# Reading an antibody interface with neuronal cell adhesion molecule

The target is a fibronectin type-III domain of human neuronal cell adhesion molecule. The site spans several loops and adjoining strands, and the binder is an antibody Fv.

Target sequence: APSSLKIVNPTLDSLTLEWDPPSHPNGILTEYTLKYQPINSTHELGPLVDLKIPANKTRWTLKNLNFSTRYKFYFYAQTSAGSGSQITEEAVTTVDEA

Starting design: VH: EVQLVQSGAEVKKPGESLKISCKASGYTFTNNFIGWVRQMPGKGLEWMGIISPFNSGTRYSPSFQGQVTISADKSISTAYLQWSSLKASDTAMYYCARMIVGESGFDYWGQGTLVTVSS VL: DIQMTQSPSSLSASVGDRVTITCQASQDIDDDLNWYQQKPGKAPKLLIYDADKLQTGVPSRFSGSGSGTDFTLTISSLQPEDIATYYCQQEYSSTAWTFGQGTKVEIK

In silico complex, binder last:
């Protein structure tokens, strides 16, 4: 599994994720899977997006996201031996500081 | 098949209110932005603002902030553009257009609604 | 606001000519630049997104290039149905999105 996942520099329509690659992968790292979905104020979940990210990345920016919206992220590495452990995080797209 | 169908042309006088509509079909309405674009006669395109029907979040171009209201009714898959008091300078063609959340570009457009404001 | 300046504002060319339209942003917008075609009396149509990606159903004679502040739309061999006005549009995160003033393309 990746050793961390953090969200940096959120904006009103983008979120940037950063992580450290697995320190002890089981097999050869082939890619990452990032899944995410928005959550509204009543905790209803929106559509789940499923992305594959190249193994050589440790940072990824999601653009054109919903405004002022909480997103839930599900993140894990893929290796020649299968999927690693999942990390779950949340972040909010924001508005300009008033 | 994705379609955006706008309400018909309007002829109005200055000071009147107006609400025009954009009805979407062929896709999941709440998964996609709807933007509004103005084109004054013989002029180029101007982005007015955008709405996410997921949570009704809106963003306006500074040129249009406070001048119009963008809204949506997700129960009937319809977005709206609305003026409380029209001006002659509001005479223009108004387009709605879709952008998939997380993607780029307005990939489907309505046919346009011509608004004419004159005394 | 980010200003988008297109060049030329109009042009006239023969069928089969290579046509190049440029778009300059007032600041670095990465590759967040789209191109639209608008034929007379019609709604705009997305041609190119993210500077160089061709929208589905758009003929391969259209291509886009550039990043940062300088962007180009190219029609490799102009066809009669390409008579239109072309607009660039920046989509940079957290900004008011803006269009260029348009480039009118006519057949000579």
């Amino acid at each position: 599994a990746p050793s961390s996942l953090k969200i940096v520099n959120p904006t009103l329509d983008s979120l940037t994720l950063e992580w450290d690659p697995p320190s002890h992968p089981n097999g050869i790292l082939t890619e990452y899977t990032l899944k995410y979905q928005p959550i509204n104020s009543t905790h209803e979940l929106g559509p789940l997006v499923d992305l594959k990210i190249p193994a050589n990345k440790t940072r990824w920016t999601l653009k054109n996201l919903n405004f002022s919206t909480r997103y839930k992220f599900y993140f894990y590495a893929q290796t020649s031996a299968g999927s690693g452990s999942q990390i779950t995080e949340e972040a909010v797209t924001t508005v300009d500081e008033a | 098949e994705v379609q955006l169908v706008q309400s018909g042309a309007e002829v109005k006088k200055p000071g009147e209110s107006l609400k025009i509509s954009c009805k979407a079909s062929g896709y999941t309405f709440t998964n996609n932005f709807i933007g509004w674009v103005r084109q004054m006669p013989g002029k180029g395109l101007e982005w007015m603002g955008i709405i996410s029907p997921f949570n009704s979040g809106t963003r306006y171009s500074p040129s249009f902030q406070g001048q119009v209201t963008i809204s949506a009714d997700k129960s009937i898959s319809t977005a709206y553009l609305q003026w409380s008091s029209l001006k002659a300078s509001d005479t223009a063609m108004y387009y709605c257009a879709r952008m998939i959340v997380g993607e780029s570009g307005f990939d489907y457009w309505g046919q346009g609604t011509l608004v004419t404001v004159s005394s | 606001d980010i200003q988008m300046t297109q060049s030329p504002s109009s042009l006239s060319a023969s069928v089969g000519d290579r046509v190049t339209i440029t778009c300059q942003a007032s600041q670095d917008i990465d590759d967040d630049l789209n191109w639209y075609q608008q034929k007379p009396g019609k709604a705009p149509k997305l041609l190119i997104y993210d500077a160089d990606k061709l929208q589905t159903g758009v003929p391969s004679r259209f291509s886009g290039s550039g990043s940062g502040t300088d962007f180009t739309l190219t029609i490799s061999s102009l066809q009669p149905e390409d008579i239109a006005t072309y607009y660039c549009q920046q989509e940079y995160s957290s900004t008011a999105w803006t269009f260029g003033q348009g480039t009118k393309v006519e057949i000579k």

At the start, the heavy chain covers target Asn64 through Phe67 and reaches target Pro38 and Pro47. The light chain meets target Thr11, Asp13, Ser14, Lys63 and Asn64. Binder residues are labelled heavy or light and numbered sequentially along each chain. All structures and binding effects here come from computation, not measurement.

## 1. Heavy Ser52→Asp

The binder is altered by heavy Ser52→Asp, and its predicted grip tightens. Serine offers a hydrogen bond to target Asn66. Aspartate keeps it, bonds to the backbone of target Phe67 and rests against both residues. Heavy Phe54 and Lys74 also gain contacts, although light Glu91 loses its bond to target Asn64. The carboxylate, a good hydrogen-bond acceptor, probably anchors this loop better. This mutant becomes the working design.

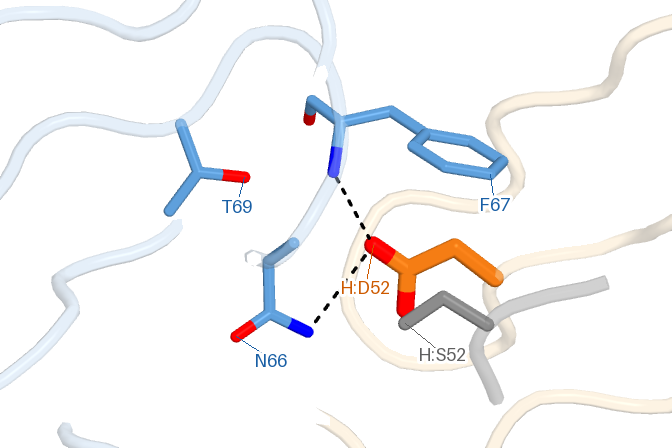
Heavy Ser52→Asp, with the old side chain gray, the new one orange and target Asn66, Phe67 and Thr69 blue. In every panel, a dashed line is a polar contact in that particular model; the discussion ignores those that don't recur across predictions.

## 2. Heavy Phe33→Pro / light Asp31→Ser / light Asp32→Glu

This mutant is predicted to bind far less tightly than the working design. Heavy Phe33 normally lies against target Asn64, Asn66 and Phe67, while both light aspartates form salt bridges with target Lys63. The mutant cannot be placed reliably, so the lost ring and altered charges are only suspects. It is set aside.

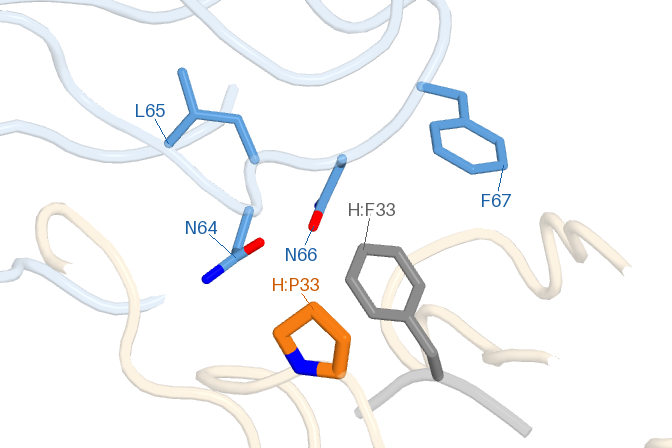
Heavy Phe33→Pro beside target Asn64, Leu65, Asn66 and Phe67.

## 3. Heavy Asn31→Tyr

Where heavy Asn31→Tyr is made, predicted affinity is roughly preserved. Asparagine touches target Pro47, and the broader ring covers target Gly46 too. Meanwhile, light Asp30 takes over from light Asp31 at target Lys63, and light Ser93 loses its bonds to target Thr11 and Asp13. Gains and losses may cancel, and the working design stays as it is.

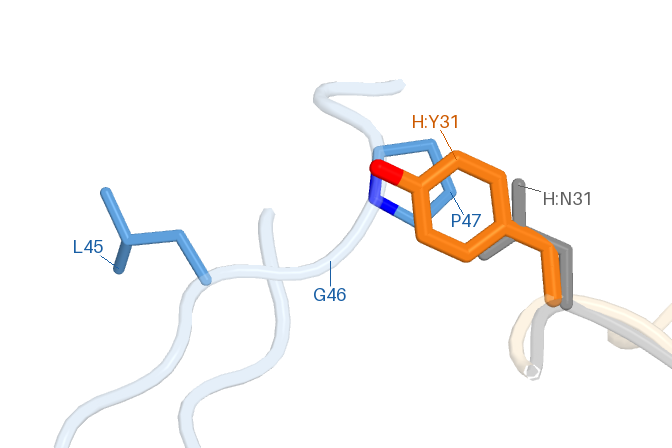
Heavy Asn31→Tyr near target Leu45, Gly46 and Pro47.

## 4. Heavy Val101→Ala

Placed in the working design, heavy Val101→Ala shifts predicted binding unfavorably. Valine fits against target Leu65 and Asn66, whereas alanine only grazes target Asn64 and Asn66. Polar links to target Ser14, Asn40 and Glu44 disappear elsewhere. In this setting, valine's bulk seems to help seat the binder, and the replacement is not kept.

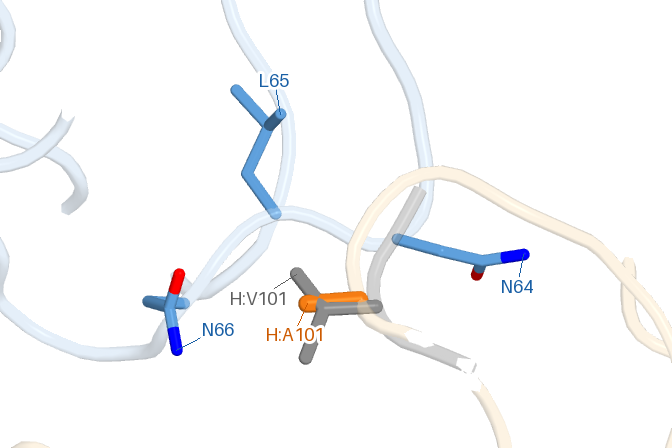
Heavy Val101→Ala with target Asn64, Leu65 and Asn66.

## 5. Heavy Phe54→Ile

The model says heavy Phe54→Ile weakens the interface. Phenylalanine nestles among target Pro38, Ile39, Asn40, Leu45, Gly46, Asn66 and Thr69, and its backbone bonds to that Asn40. Isoleucine retains only a faint contact with target Asn66. Hydrophobicity alone appears insufficient, since a short, branched side chain cannot cover what a flat ring does. Phenylalanine stays.

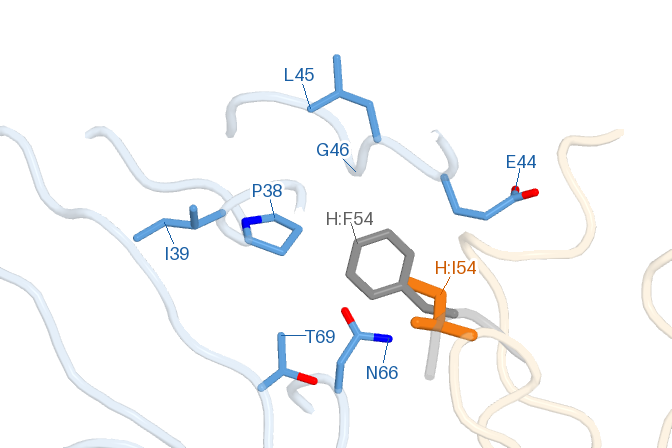
Heavy Phe54→Ile among target Pro38, Ile39, Leu45, Gly46, Asn66 and Thr69.

## 6. Heavy Phe54→Asp

Relative to the working design, heavy Phe54→Asp makes the predicted interaction far weaker. No dependable bound structure emerges. Aspartate presumably gives up the ring's packing, as isoleucine does, and adds the cost of stripping water from a charge in a partly nonpolar niche. The mutant is dropped.

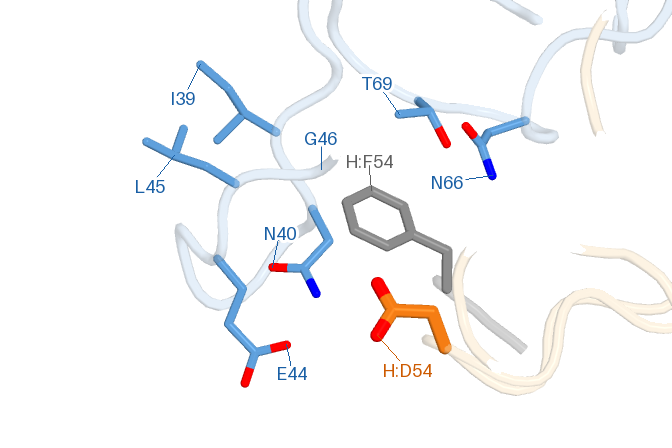
Heavy Phe54→Asp laid onto the earlier design's pose, near target Ile39, Asn40, Glu44, Leu45 and Asn66.

## 7. Heavy Asp52→Ser / heavy Thr58→Ser / heavy Ser104→Asn

These replacements greatly loosen the binder's predicted grip. Beforehand, heavy Thr58 and Ser104 merely brush the target, while heavy Asp52 holds target Asn66 and Phe67. Undoing the earlier gain at heavy position 52 probably contributes, but the mutant's placement is uncertain and the blame cannot be divided. None is retained.

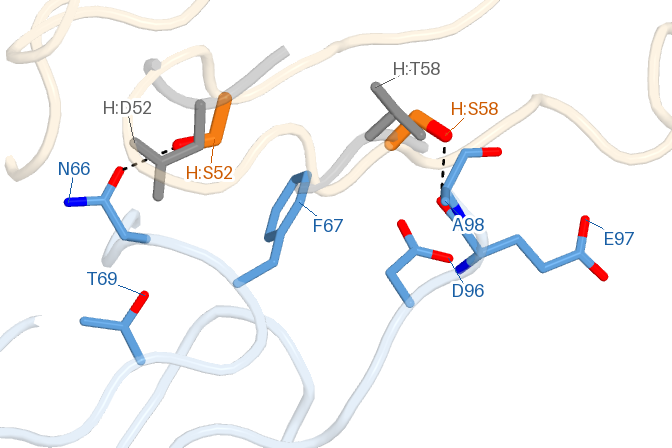
Heavy Asp52→Ser / heavy Thr58→Ser with target Asn66, Phe67, Thr69 and Asp96.

## 8. Heavy Ser104→Arg / light Asp31→Ser / light Ser93→Tyr

Taken as a whole, this mutant is expected to bind far less tightly than the working design. Heavy Arg104 brings positive charge against target Lys63 just as light Asp31's salt bridge is removed, although light Asp30 supplies another. Light Tyr93 trades serine's hydrogen bonds to target Thr11, Asp13 and Ser14 for packing against target Ser14, Thr61 and Lys63. Repulsion and lost bonds could both matter, and the mutant is discarded.

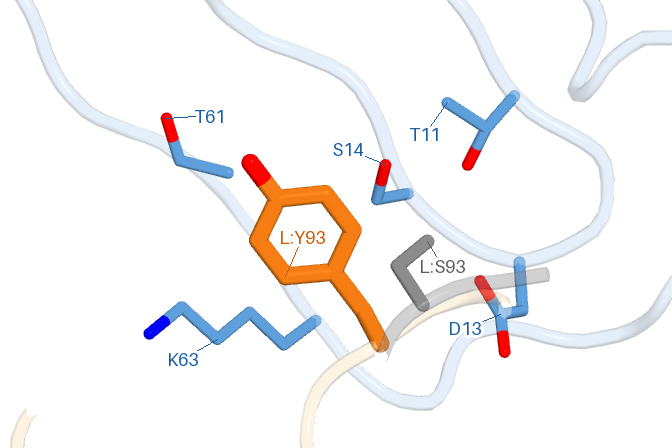
Light Ser93→Tyr with target Thr11, Asp13, Ser14, Thr61 and Lys63.

## 9. Heavy Phe33→Tyr / heavy Gly57→Thr / heavy Arg59→Thr

Where these replacements are made, predicted affinity falls steeply. All three original residues border target Phe67, and heavy Arg59 also leans on target Leu12 and pairs with target Asp13. Crowding by the new hydroxyl groups or loss of arginine's reach could be responsible, but there is no trustworthy structure to consult. The working design is unchanged.

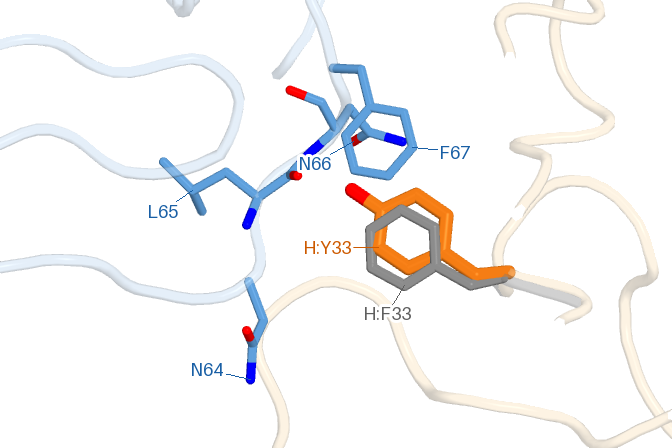
Heavy Phe33→Tyr laid onto the earlier design's pose, beside target Asn64 through Phe67.

## 10. Heavy Asn31→Tyr / heavy Gly57→Ile / heavy Ser104→Pro

Placed in the working design, this set shifts predicted binding favorably. Heavy Tyr31 again covers target Gly46 and Pro47. Heavy Ile57 presses against target Phe67, which glycine scarcely reaches, and heavy Pro104, like serine, only skims target Asn64. Tyrosine alone makes little difference in mutant 3, so added hydrophobic packing or a proline-stiffened loop is a plausible cause, though neither is isolated. All three are carried forward.

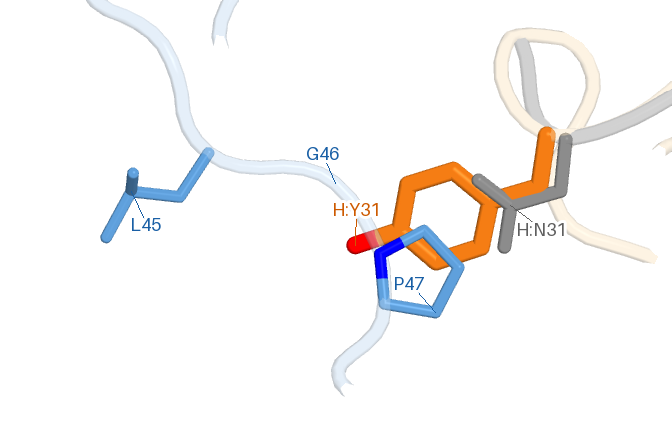
Heavy Asn31→Tyr alongside target Leu45, Gly46 and Pro47.

## 11. Heavy Pro53→Leu / heavy Val101→Ala / heavy Glu103→Lys

The model says this combination strengthens the interface. Contacts at the replaced positions do not explain why. Heavy position 53 has no lasting contact before or after, heavy Ala101 surrenders valine's packing, and heavy Lys103 loses a backbone bond to target Asn64.

Elsewhere, the backbone of heavy Tyr31 gains a bond to target Asn66, and heavy Asn55 gains bonds to the backbones of target Ser41 and Ser68, suggesting that the loops resettle. This mutant becomes the working design, including an alanine that is unfavorable alone in mutant 4. Its cost may be outweighed here, or may depend on its neighbors.

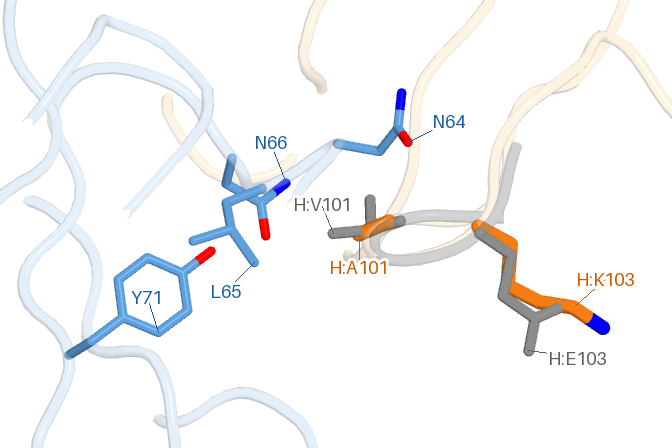
Heavy Val101→Ala / heavy Glu103→Lys with target Asn64, Leu65, Asn66 and Tyr71.

## 12. Heavy Asp52→Gln / heavy Arg59→Thr / light Ser93→Leu

Relative to the working design, these replacements make the computed interaction far weaker. Heavy Gln52 keeps aspartate's packing and its bond to the target Phe67 backbone, but not its bond to target Asn66. Heavy Thr59 loses arginine's packing and its salt bridge, which by now is with target Asp96. Light Leu93 lacks the hydroxyl that bonds to target Thr11 and Asp13. These polar losses probably add up, and the set is rejected.

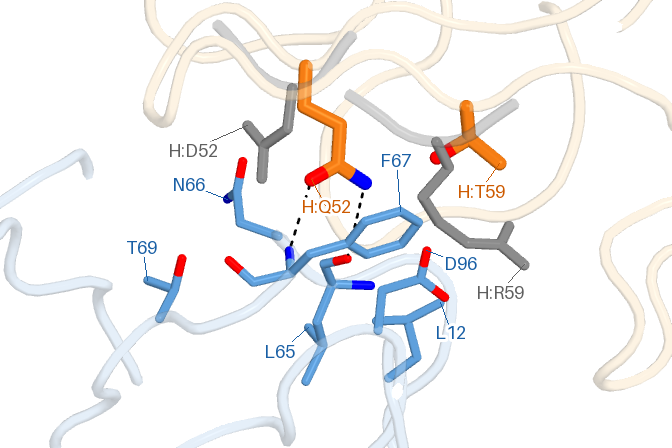
Heavy Asp52→Gln / heavy Arg59→Thr near target Leu12, Asn66, Phe67 and Asp96.

## 13. Heavy Asp52→Ser / light Ser93→Lys / light Ser94→Tyr

Altered in this way, the binder has a much looser predicted grip. Heavy Ser52 retains only the bond to target Asn66, and light Lys93 forfeits the bonds to target Thr11 and Asp13. Light Tyr94 adds packing against target Thr11 and Glu97 where serine makes little contact, but this apparently cannot compensate. Heavy Tyr31 and Phe54 also lose contacts. The working design stands.

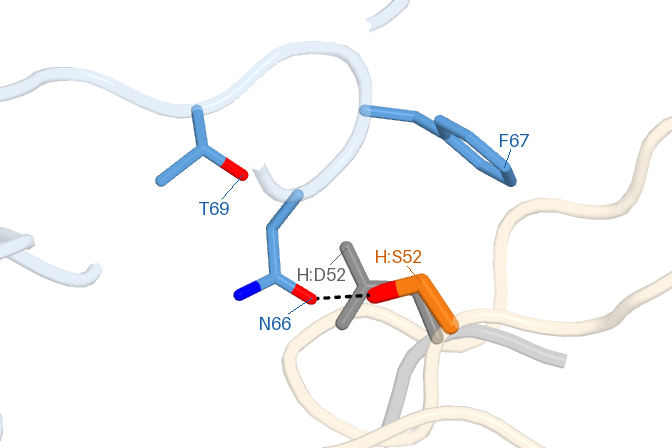
Heavy Asp52→Ser beside target Asn66, Phe67 and Thr69.

## 14. Heavy Tyr31→Arg

Taken alone, heavy Tyr31→Arg is expected to bind less tightly than the working design. Arginine still meets target Pro47 but loses contact with target Gly46 and the backbone bond to target Asn66. Heavy Asn55 also releases target Ser68. Although tyrosine offers no clear gain in mutant 3, its ring may support the present loop arrangement better than a flexible, charged chain. Tyrosine stays.

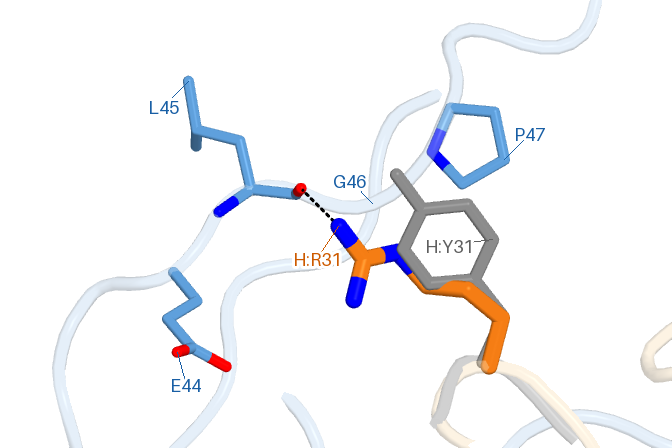
Heavy Tyr31→Arg near target Glu44, Leu45, Gly46 and Pro47.

## 15. Heavy Thr58→Ser

With heavy Thr58→Ser, predicted affinity is essentially preserved. Neither side chain makes sustained contact with the target, so the methyl group seems dispensable. This hints that the other replacements drive the loss in mutant 7, although the background differs. The working design keeps threonine.

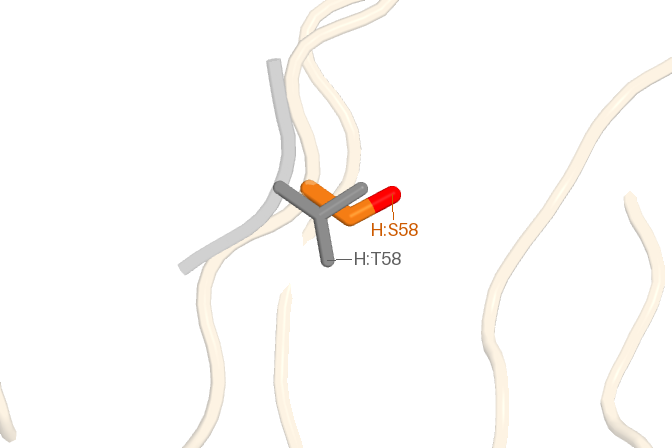
Heavy Thr58→Ser, with no target residue close enough to be drawn.

## 16. Heavy Gly102→Asn

Placed in the working design, heavy Gly102→Asn leaves predicted binding about where it is. The backbone-to-backbone bond with target Asn64 survives, asparagine adds a bond to target Tyr36, and heavy Pro104 settles against target Asn64. The new contacts may only repay the cost of removing water from the amide. The replacement is not adopted.

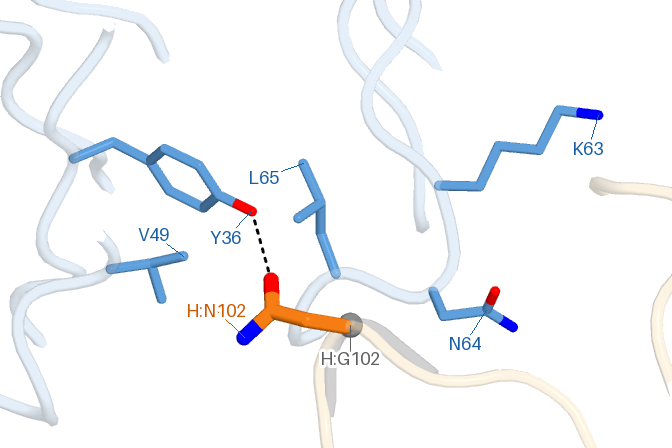
Heavy Gly102→Asn with target Tyr36, Val49, Lys63, Asn64 and Leu65.

## What this target wants from a binder

The best design overall is mutant 11, which is predicted to bind far better than the start. Its heavy chain carries Asn31→Tyr / Ser52→Asp / Pro53→Leu / Gly57→Ile / Val101→Ala / Glu103→Lys / Ser104→Pro, and its light chain is unchanged.

Final design: VH: EVQLVQSGAEVKKPGESLKISCKASGYTFTYNFIGWVRQMPGKGLEWMGIIDLFNSITRYSPSFQGQVTISADKSISTAYLQWSSLKASDTAMYYCARMIAGKPGFDYWGQGTLVTVSS VL: DIQMTQSPSSLSASVGDRVTITCQASQDIDDDLNWYQQKPGKAPKLLIYDADKLQTGVPSRFSGSGSGTDFTLTISSLQPEDIATYYCQQEYSSTAWTFGQGTKVEIK

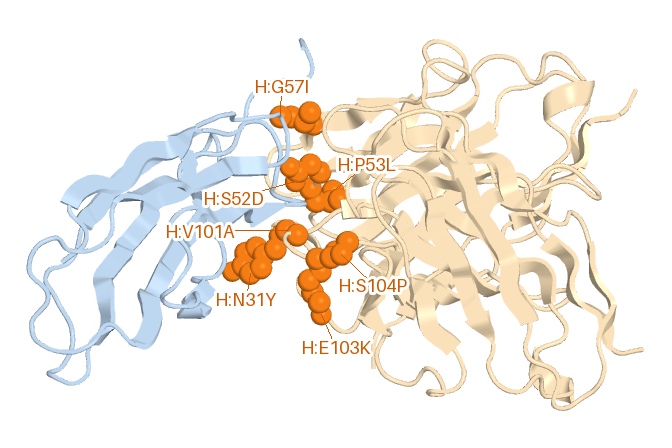
The whole final complex, with the target pale blue, the binder pale orange and side chains that differ from the start as orange spheres.

The predictions favor a heavy chain that closely surrounds target Asn66 and Phe67. The clearest evidence, from single replacements, supports aspartate at heavy 52 for hydrogen bonding and a broad aromatic ring at heavy 54. In the final model, heavy Phe33, Ile50, Ile57 and Arg59 enclose target Phe67, with the arginine also pairing with target Asp96. Heavy Asn55 and the backbone of heavy Gly102 add hydrogen bonds, and tyrosine is preferred to arginine at heavy 31.

On the light chain, the predictions favor acidic residues at 31 and 32 facing target Lys63, and a small hydroxyl at 93 facing target Thr11 and Asp13, though these positions are tested only in combinations. They disfavor isoleucine and especially aspartate at heavy 54. With less certainty about each individual cause, they also disfavor replacing heavy Phe33, shortening heavy Arg59, enlarging light Ser93 or placing positive charge beside target Lys63.